The site on glycerol-3-phosphate cytidyltransferase posed a problem of mixed chemistry: a short, partly hydrophobic strand lay among helices and loops bearing both acidic and basic side chains. A binder had to cover the nonpolar patch without leaving the surrounding charges buried and unpaired. The starting binder was a nanobody, numbered here sequentially along its chain. None of these binders was made or assayed, so every structure and binding effect is a prediction.

Target: MKKYRVGYTTGVFDMFHVGHLNILRKAKEQCDYLIVGVSTDELVREYKNKTPIIPFEERSEIVRSIDCVDKVIPQVNRDKYEAWKELKFDVMFVGDDWKGKPLFMKVEDDFRKVGVEVVYFPYTKDTSSTILREKLSVL

Starting nanobody: QVQLQESGGGLVQAGGSLRLSCAVSGILSDRLDMYWYRQAPGKQRELVAIITESNTIYYADSAKGRFTISRDNTKNTVYLQMDNLKPEDTAVYYCNAQEGKSSYWGQGTQVTVSS

Folding the sequences together gives this model.
Amino acid sequence: MKKYRVGYTTGVFDMFHVGHLNILRKAKEQCDYLIVGVSTDELVREYKNKTPIIPFEERSEIVRSIDCVDKVIPQVNRDKYEAWKELKFDVMFVGDDWKGKPLFMKVEDDFRKVGVEVVYFPYTKDTSSTILREKLSVL
Amino acid sequence: QVQLQESGGGLVQAGGSLRLSCAVSGILSDRLDMYWYRQAPGKQRELVAIITESNTIYYADSAKGRFTISRDNTKNTVYLQMDNLKPEDTAVYYCNAQEGKSSYWGQGTQVTVSS
């Protein structure tokens, strides 16, 4: 029995690499069932002002193929509480680059009220999508 | 086994309407997250609308205010009502169903909007 029944994590998962895989594996180590929200192209454009290299349908298919992922859903907005109302997860896993930020302090507070924990993972910078995009821009 | 069959495409003048259907067999449609995508020649396939198994609905910006996704559980069918069609809506429209890790696609239906 793992610590949580249902876990939830989100991401763009553009140009899927081992950093993405490691986060998903760490999340699955703590929950029996892992739901992954994959950001739509429109959502990414809205808050990052960039279009992902790999389109949403393909990013979702890749993530769905990962052994430790149990379900993929579209992430169409950043409202974590609305996602919880639909999915009823027990824990949300987040990269620790968000720890202490006002947005996620509110998320923690809202989730405490409904018995949902927020767990932060170490962020790996060596193989991030930002680094890969920089490498592609000088080819 | 799960199968999807789109229908309702065709030629329509700008400003007109079409209703696309995605008939589902092999599983009840209310156990599925259902998607509509479209793909114009030479372009990437783009998301149009989503209806989740819990009936949460999302529309891409290109579809908001003009398109409506719905599910009829008695007919095991998902619909895309397209109103006020524009030439830019010309594409092959595909329905897609997601069941956990499984993904199913229809063969697509052509929509052509003339000016």
């Amino acid at each position: 029995m793992k610590k949580y029944r249902v876990g939830y994590t989100t991401g763009v998962f553009d140009m899927f690499h081992v950093g993405h895989l490691n986060i998903l594996r760490k999340a699955k180590e703590q929950c029996d069932y892992l739901i992954v929200g994959v950001s739509t192209d429109e959502l990414v454009r809205e808050y990052k002002n960039k279009t992902p290299i790999i389109p949403f349908e393909e990013r979702s298919e890749i993530v769905r193929s990962i052994d430790c992922v149990d379900k993929v859903i579209p992430q169409v907005n950043r409202d974590k509480y609305e996602a919880w109302k639909e999915l009823k997860f027990d824990v949300m896993f987040v990269g620790d680059d968000w720890k202490g930020k006002p947005l996620f302090m509110k998320v923690e507070d809202d989730f405490r009220k409904v018995g949902v924990e927020v767990v932060y993972f170490p962020y790996t910078k060596d193989t991030s999508s930002t680094i890969l995009r920089e490498k592609l821009s000088v080819l | 086994q799960v199968q999807l069959q789109e229908s309702g495409g065709g030629l329509v003048q700008a400003g007109g309407s079409l209703r696309l259907s995605c008939a589902v067999s092999g599983i009840l449609s209310d156990r599925l997250d259902m998607y509509w995508y479209r793909q114009a020649p030479g372009k990437q396939r783009e998301l149009v609308a989503i209806i989740t198994e819990s009936n949460t609905i999302y529309y891409a910006d290109s579809a908001k205010g003009r398109f409506t996704i719905s599910r009829d559980n008695t007919k095991n069918t998902v619909y895309l009502q397209m109103d006020n069609l524009k030439p830019e809506d010309t594409a092959v429209y595909y329905c897609n169903a997601q069941e956990g890790k499984s993904s199913y696609w229809g063969q697509g239906t052509q929509v052509t909007v003339s000016s």

In the starting model, the binder's Y35 and I50 covered the target's P74. CDR2 reached the target's E86, K71 and E42, while CDR3 met its R64 and the following loop. This design served as the current lead until one bettered it.

T52→E, in CDR2, appeared in the model to impair binding severely. The threonine had rested against the target's helical E86 and hydrogen-bonded to it, whereas the variant could not be placed reliably at all. Setting one carboxylate beside another was the likely cause.

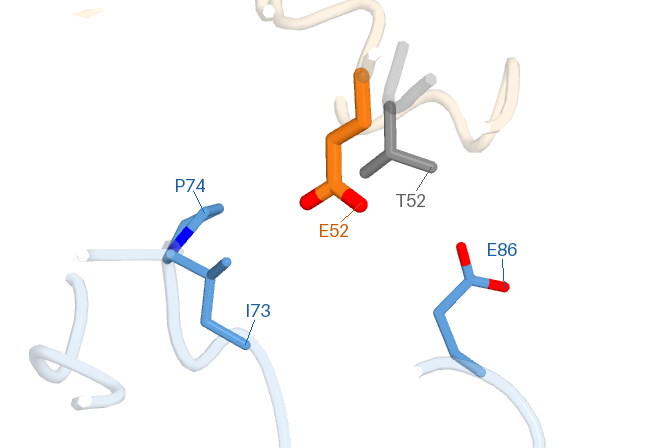
T52→E beside the target's I73, P74 and E86, with the old side chain gray, the new one orange and target residues blue. Only one of the repeated predictions is pictured each time, with dashes for its possible hydrogen bonds; the text goes by what most predictions agree on, which may be fewer bonds.

Against the current lead, the T52→G variant lost on predicted affinity. Glycine kept no lasting contact with the target, and the binder also lost D61's backbone hydrogen bond to the target's E42 and K101's contact with its D70. Removing the side chain probably left CDR2 less well supported.

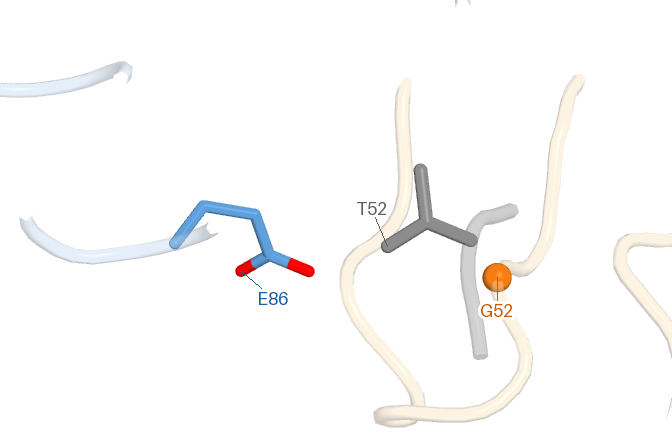
T52→G near the target's E86.

The computed affinity of T56→D + K101→G sank far below that of the current lead. In CDR2, T56 had hydrogen-bonded to the target's E86. In CDR3, K101 had bonded to the target backbone at R64, I66 and V69, as a lysine ammonium group can when carbonyls converge. The variant had no dependable pose. Either another acid near E86 or the missing lysine could have been responsible.

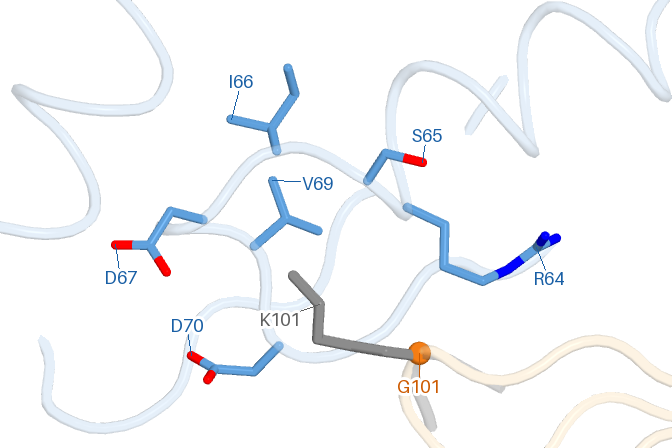
K101→G, overlaid on the earlier pose, with the target's R64, I66, V69 and D70.

With Q98→W + K101→W, both in CDR3, the modelled grip on the target loosened drastically. Q98 had hydrogen-bonded to the target's R64, beside the backbone groups held by K101, and with two tryptophans no convincing complex emerged. The bulky rings probably could not reproduce that polar arrangement, though their separate effects were unknown.

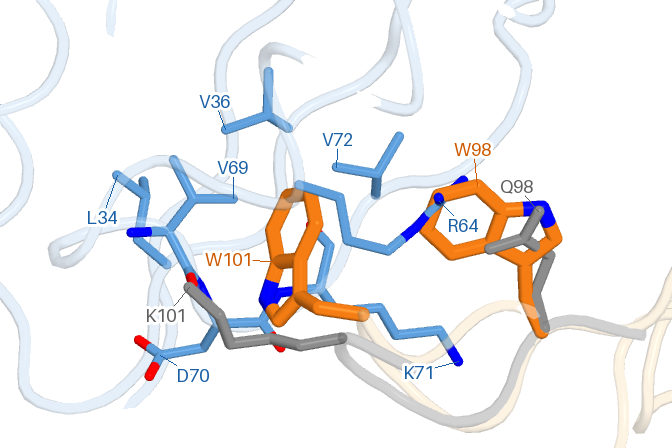
Q98→W + K101→W, overlaid on the earlier pose, near the target's R64, V69, D70 and K71.

Y58→H, in CDR2, was predicted to help binding, and this design became the current lead. The tyrosine had hydrogen-bonded to the target's E42 and touched its V76. Histidine kept both interactions and also nestled against T40 and E42, suggesting that the smaller ring fitted this corner better. The binder's D61 gained a salt bridge to the target's R45, while T52 traded its bond to E86 for contact with P74.

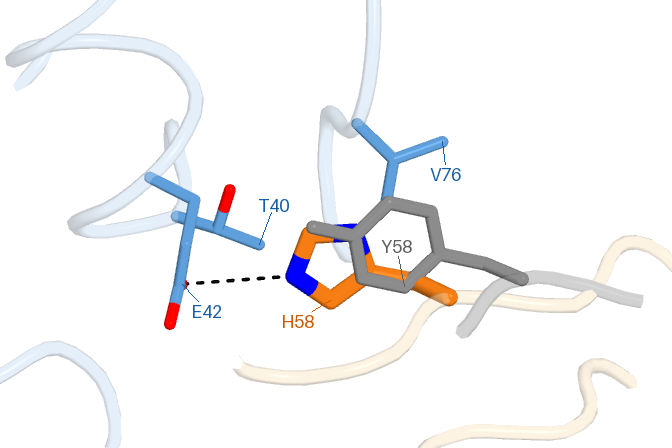
Y58→H among the target's T40, E42 and V76.

G100→R appeared to impair binding in the calculation. This CDR3 glycine had only grazed the target's R64 and the stretch from D70 to V72. Arginine reached the target's Y33 instead, while the binder's H58 lost its hold on T40 and E42. Accommodating the long side chain may have shifted the whole nanobody.

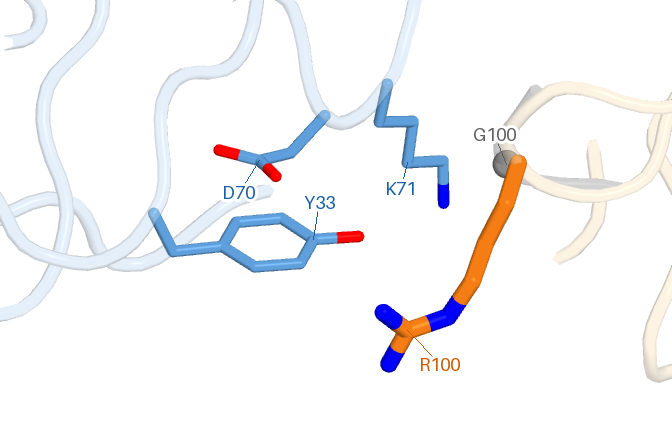
G100→R with the target's Y33, D70 and K71.

Against the current lead, T52→K tied on predicted affinity and was not kept. Lysine retained the contact with the target's P74 and added a salt bridge to E86. However, the binder's H58 lost its T40 contact and its bond to E42, and Y35 moved from the target's F56 to P74. The complementary charge seemed to be offset by these rearrangements.

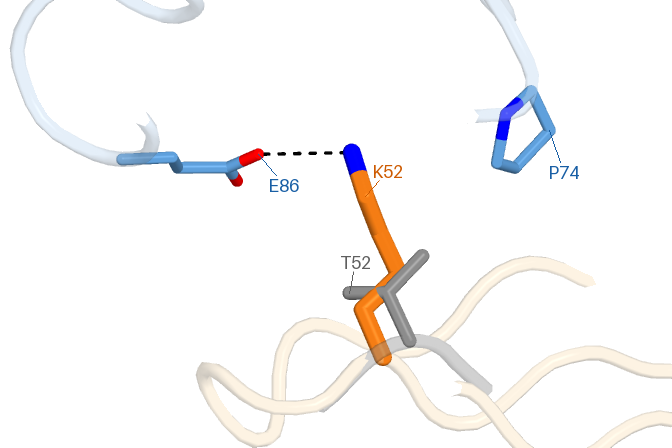
T52→K beside the target's P74 and E86.

The computed affinity of the D33→Y variant rose above that of the current lead, which it replaced. The CDR1 aspartate had scarcely reached the target's strand from V72 to P74. Tyrosine lay across I73 and P74 and hydrogen-bonded to E86, and the binder's Y35 joined it on P74 as T52 withdrew. A ring tipped with a hydroxyl plausibly suited a nonpolar patch bordered by an acid.

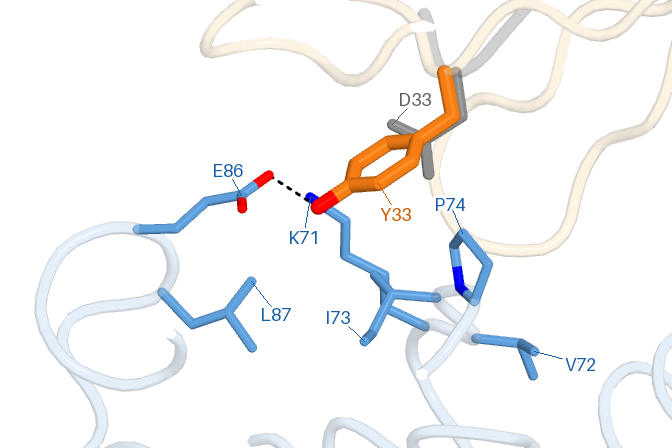
D33→Y with the target's I73, P74 and E86.

With S103→W, the predicted grip loosened. This CDR3 serine had just brushed the target's R64. Tryptophan leaned on both E61 and R64, but the binder's Q98 lost its hydrogen bond to that arginine. The added surface apparently did not repay the lost polar contact.

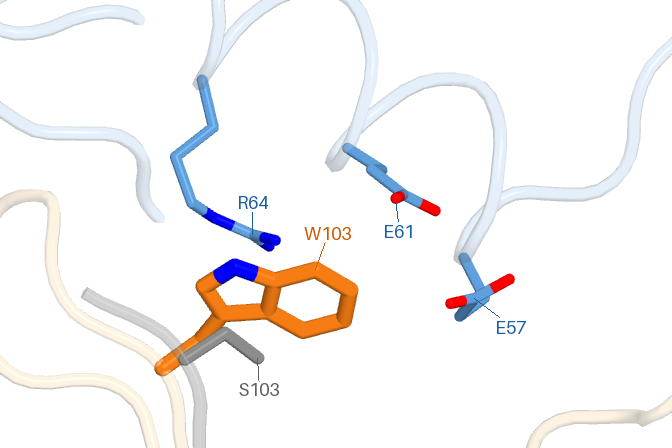
S103→W near the target's E57, E61 and R64.

I50→L + K101→L hurt predicted binding badly, and the nanobody took up a different pose. In CDR2, leucine still touched the target's P74, as isoleucine had, and added V76. L101, unable to make the lysine's hydrogen bonds, lay against the target's V6 and Y33 instead. All three designs lacking K101 had fared very poorly, which implicated the lysine, although each also carried another edit.

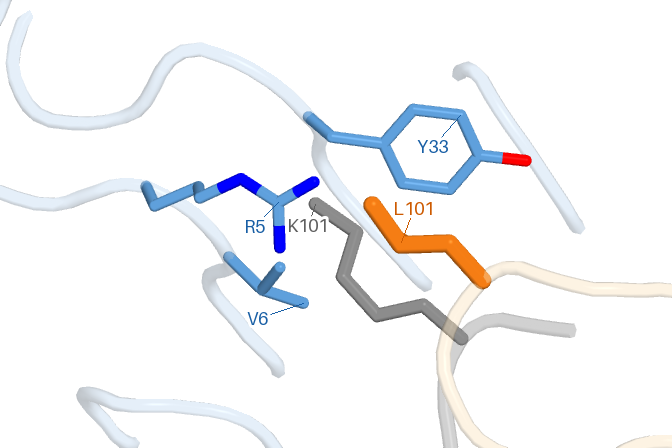
K101→L near the target's R5, V6 and Y33, with the old binder overlaid on the new pose.

I57→T appeared to have no real effect on modelled binding and was set aside. Neither side chain at this CDR2 position made a persistent contact with the target. The binder's D61 lost its backbone bond to the target's E42, and K101 its side-on contact with R64, without evident cost.

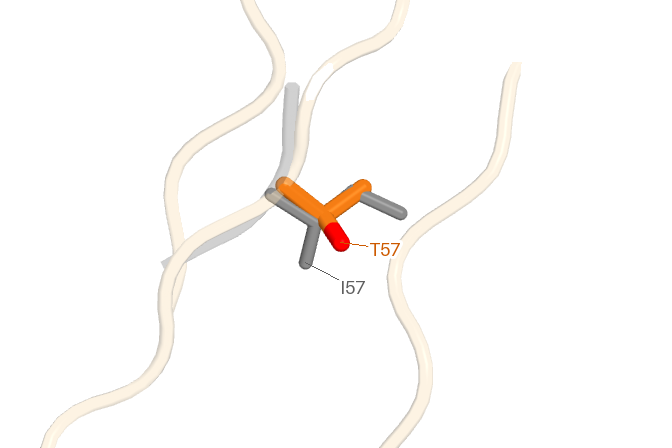
I57→T, with no target residue close enough to be drawn.

Against the current lead, S54→R came out level on predicted affinity, so it too was dropped. The CDR2 serine had touched and hydrogen-bonded to the target's E86. Arginine stayed against E86 and bonded to the target backbone at K85 and E86. The binder's T52 and T56 also engaged E86, while K101 slipped off R64. Extra bonds here may have done little more than replace bonds to water.

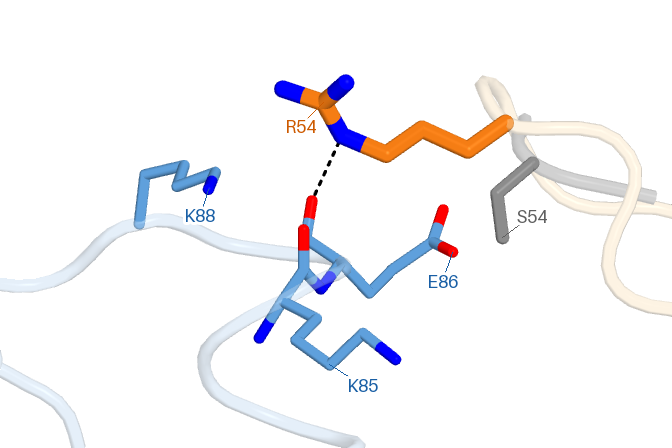
S54→R with the target's K85, E86 and K88.

The computed affinity of the binder's Y33→R variant fell below that of the current lead. Arginine kept the contact with the target's I73 and formed a salt bridge to E86, but it gave up P74 and brought a positive charge close to K71. Since tyrosine had outdone both aspartate and arginine, covering the strand with an uncharged ring seemed more valuable than pairing charges.

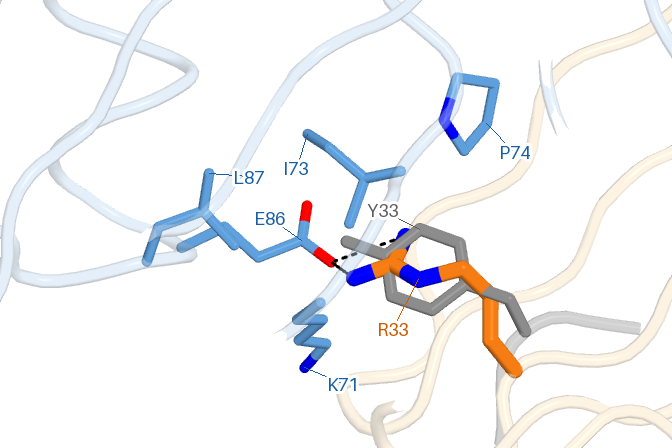
The binder's Y33→R among the target's K71, I73, P74 and E86.

With S29→F + S54→A, the predicted grip tightened, and the pair was carried into the current lead. Position 29, in CDR1, had no stable target contact before or after. A54 still rested on the target's E86 but lacked the serine's hydrogen bond. Elsewhere, the binder's framework R45 gained a salt bridge to the target's E57, and G100 formed a backbone-to-backbone hydrogen bond with V72. The nanobody may have seated itself better, but the local contacts did not explain why, and neither edit could be credited alone.

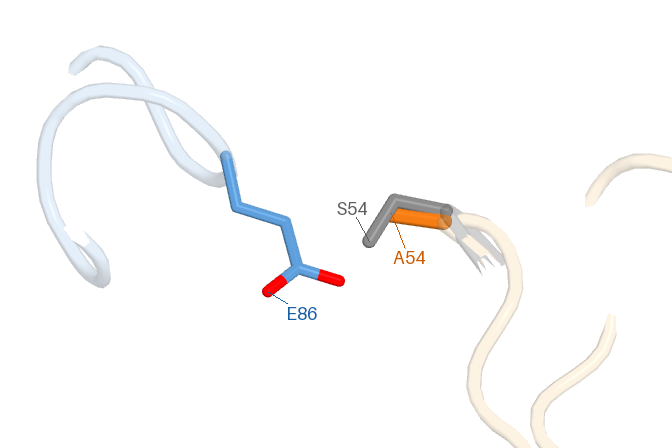
S54→A beside the target's E86.

T52→S was predicted to be neutral for binding and was not adopted. In the current lead, T52 again hydrogen-bonded to the target's E86, and serine did the same, although the binder's R45 lost its salt bridge to E57. Threonine's methyl group thus seemed dispensable.

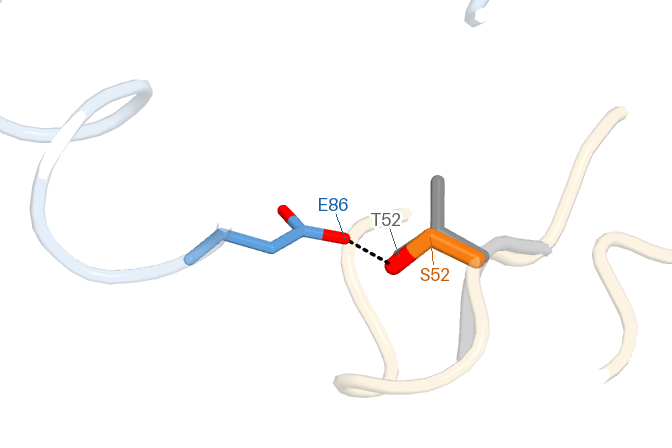
T52→S beside the target's E86.

The best design overall carried S29→F + D33→Y + S54→A + Y58→H. It had a confidently modelled interface and was predicted to bind far better than the starting nanobody.

Final nanobody: QVQLQESGGGLVQAGGSLRLSCAVSGILFDRLYMYWYRQAPGKQRELVAIITEANTIHYADSAKGRFTISRDNTKNTVYLQMDNLKPEDTAVYYCNAQEGKSSYWGQGTQVTVSS

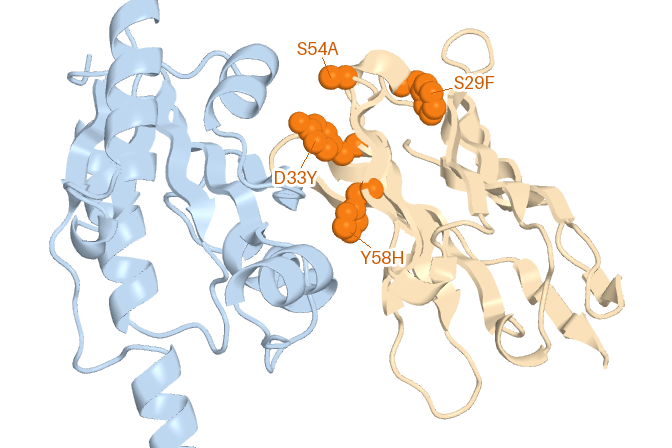
The final complex, with the target pale blue, the binder pale orange and side chains that differ from the start as orange spheres.

For this target, the predictions favored covering I73 and P74 with uncharged, largely nonpolar side chains, supplied by the binder's Y33, Y35 and I50. Histidine at binder position 58 was preferred to tyrosine against the target's T40, E42 and V76. Facing the target's E86, position 52 tolerated threonine, serine or lysine, but added salt bridges and hydrogen bonds around that acid brought no net gain. In CDR3, the models favored keeping Q98 paired with the target's R64, glycine at 100 beside its strand, and, less certainly, lysine at 101 against the backbone of I66 and V69. The binder's E53 paired with the target's K71, and framework Y37, R45 and W105 met its E57, though none of these was varied. The predictions argued against an acid or glycine at 52, a charge at 33, and bulky replacements in CDR3.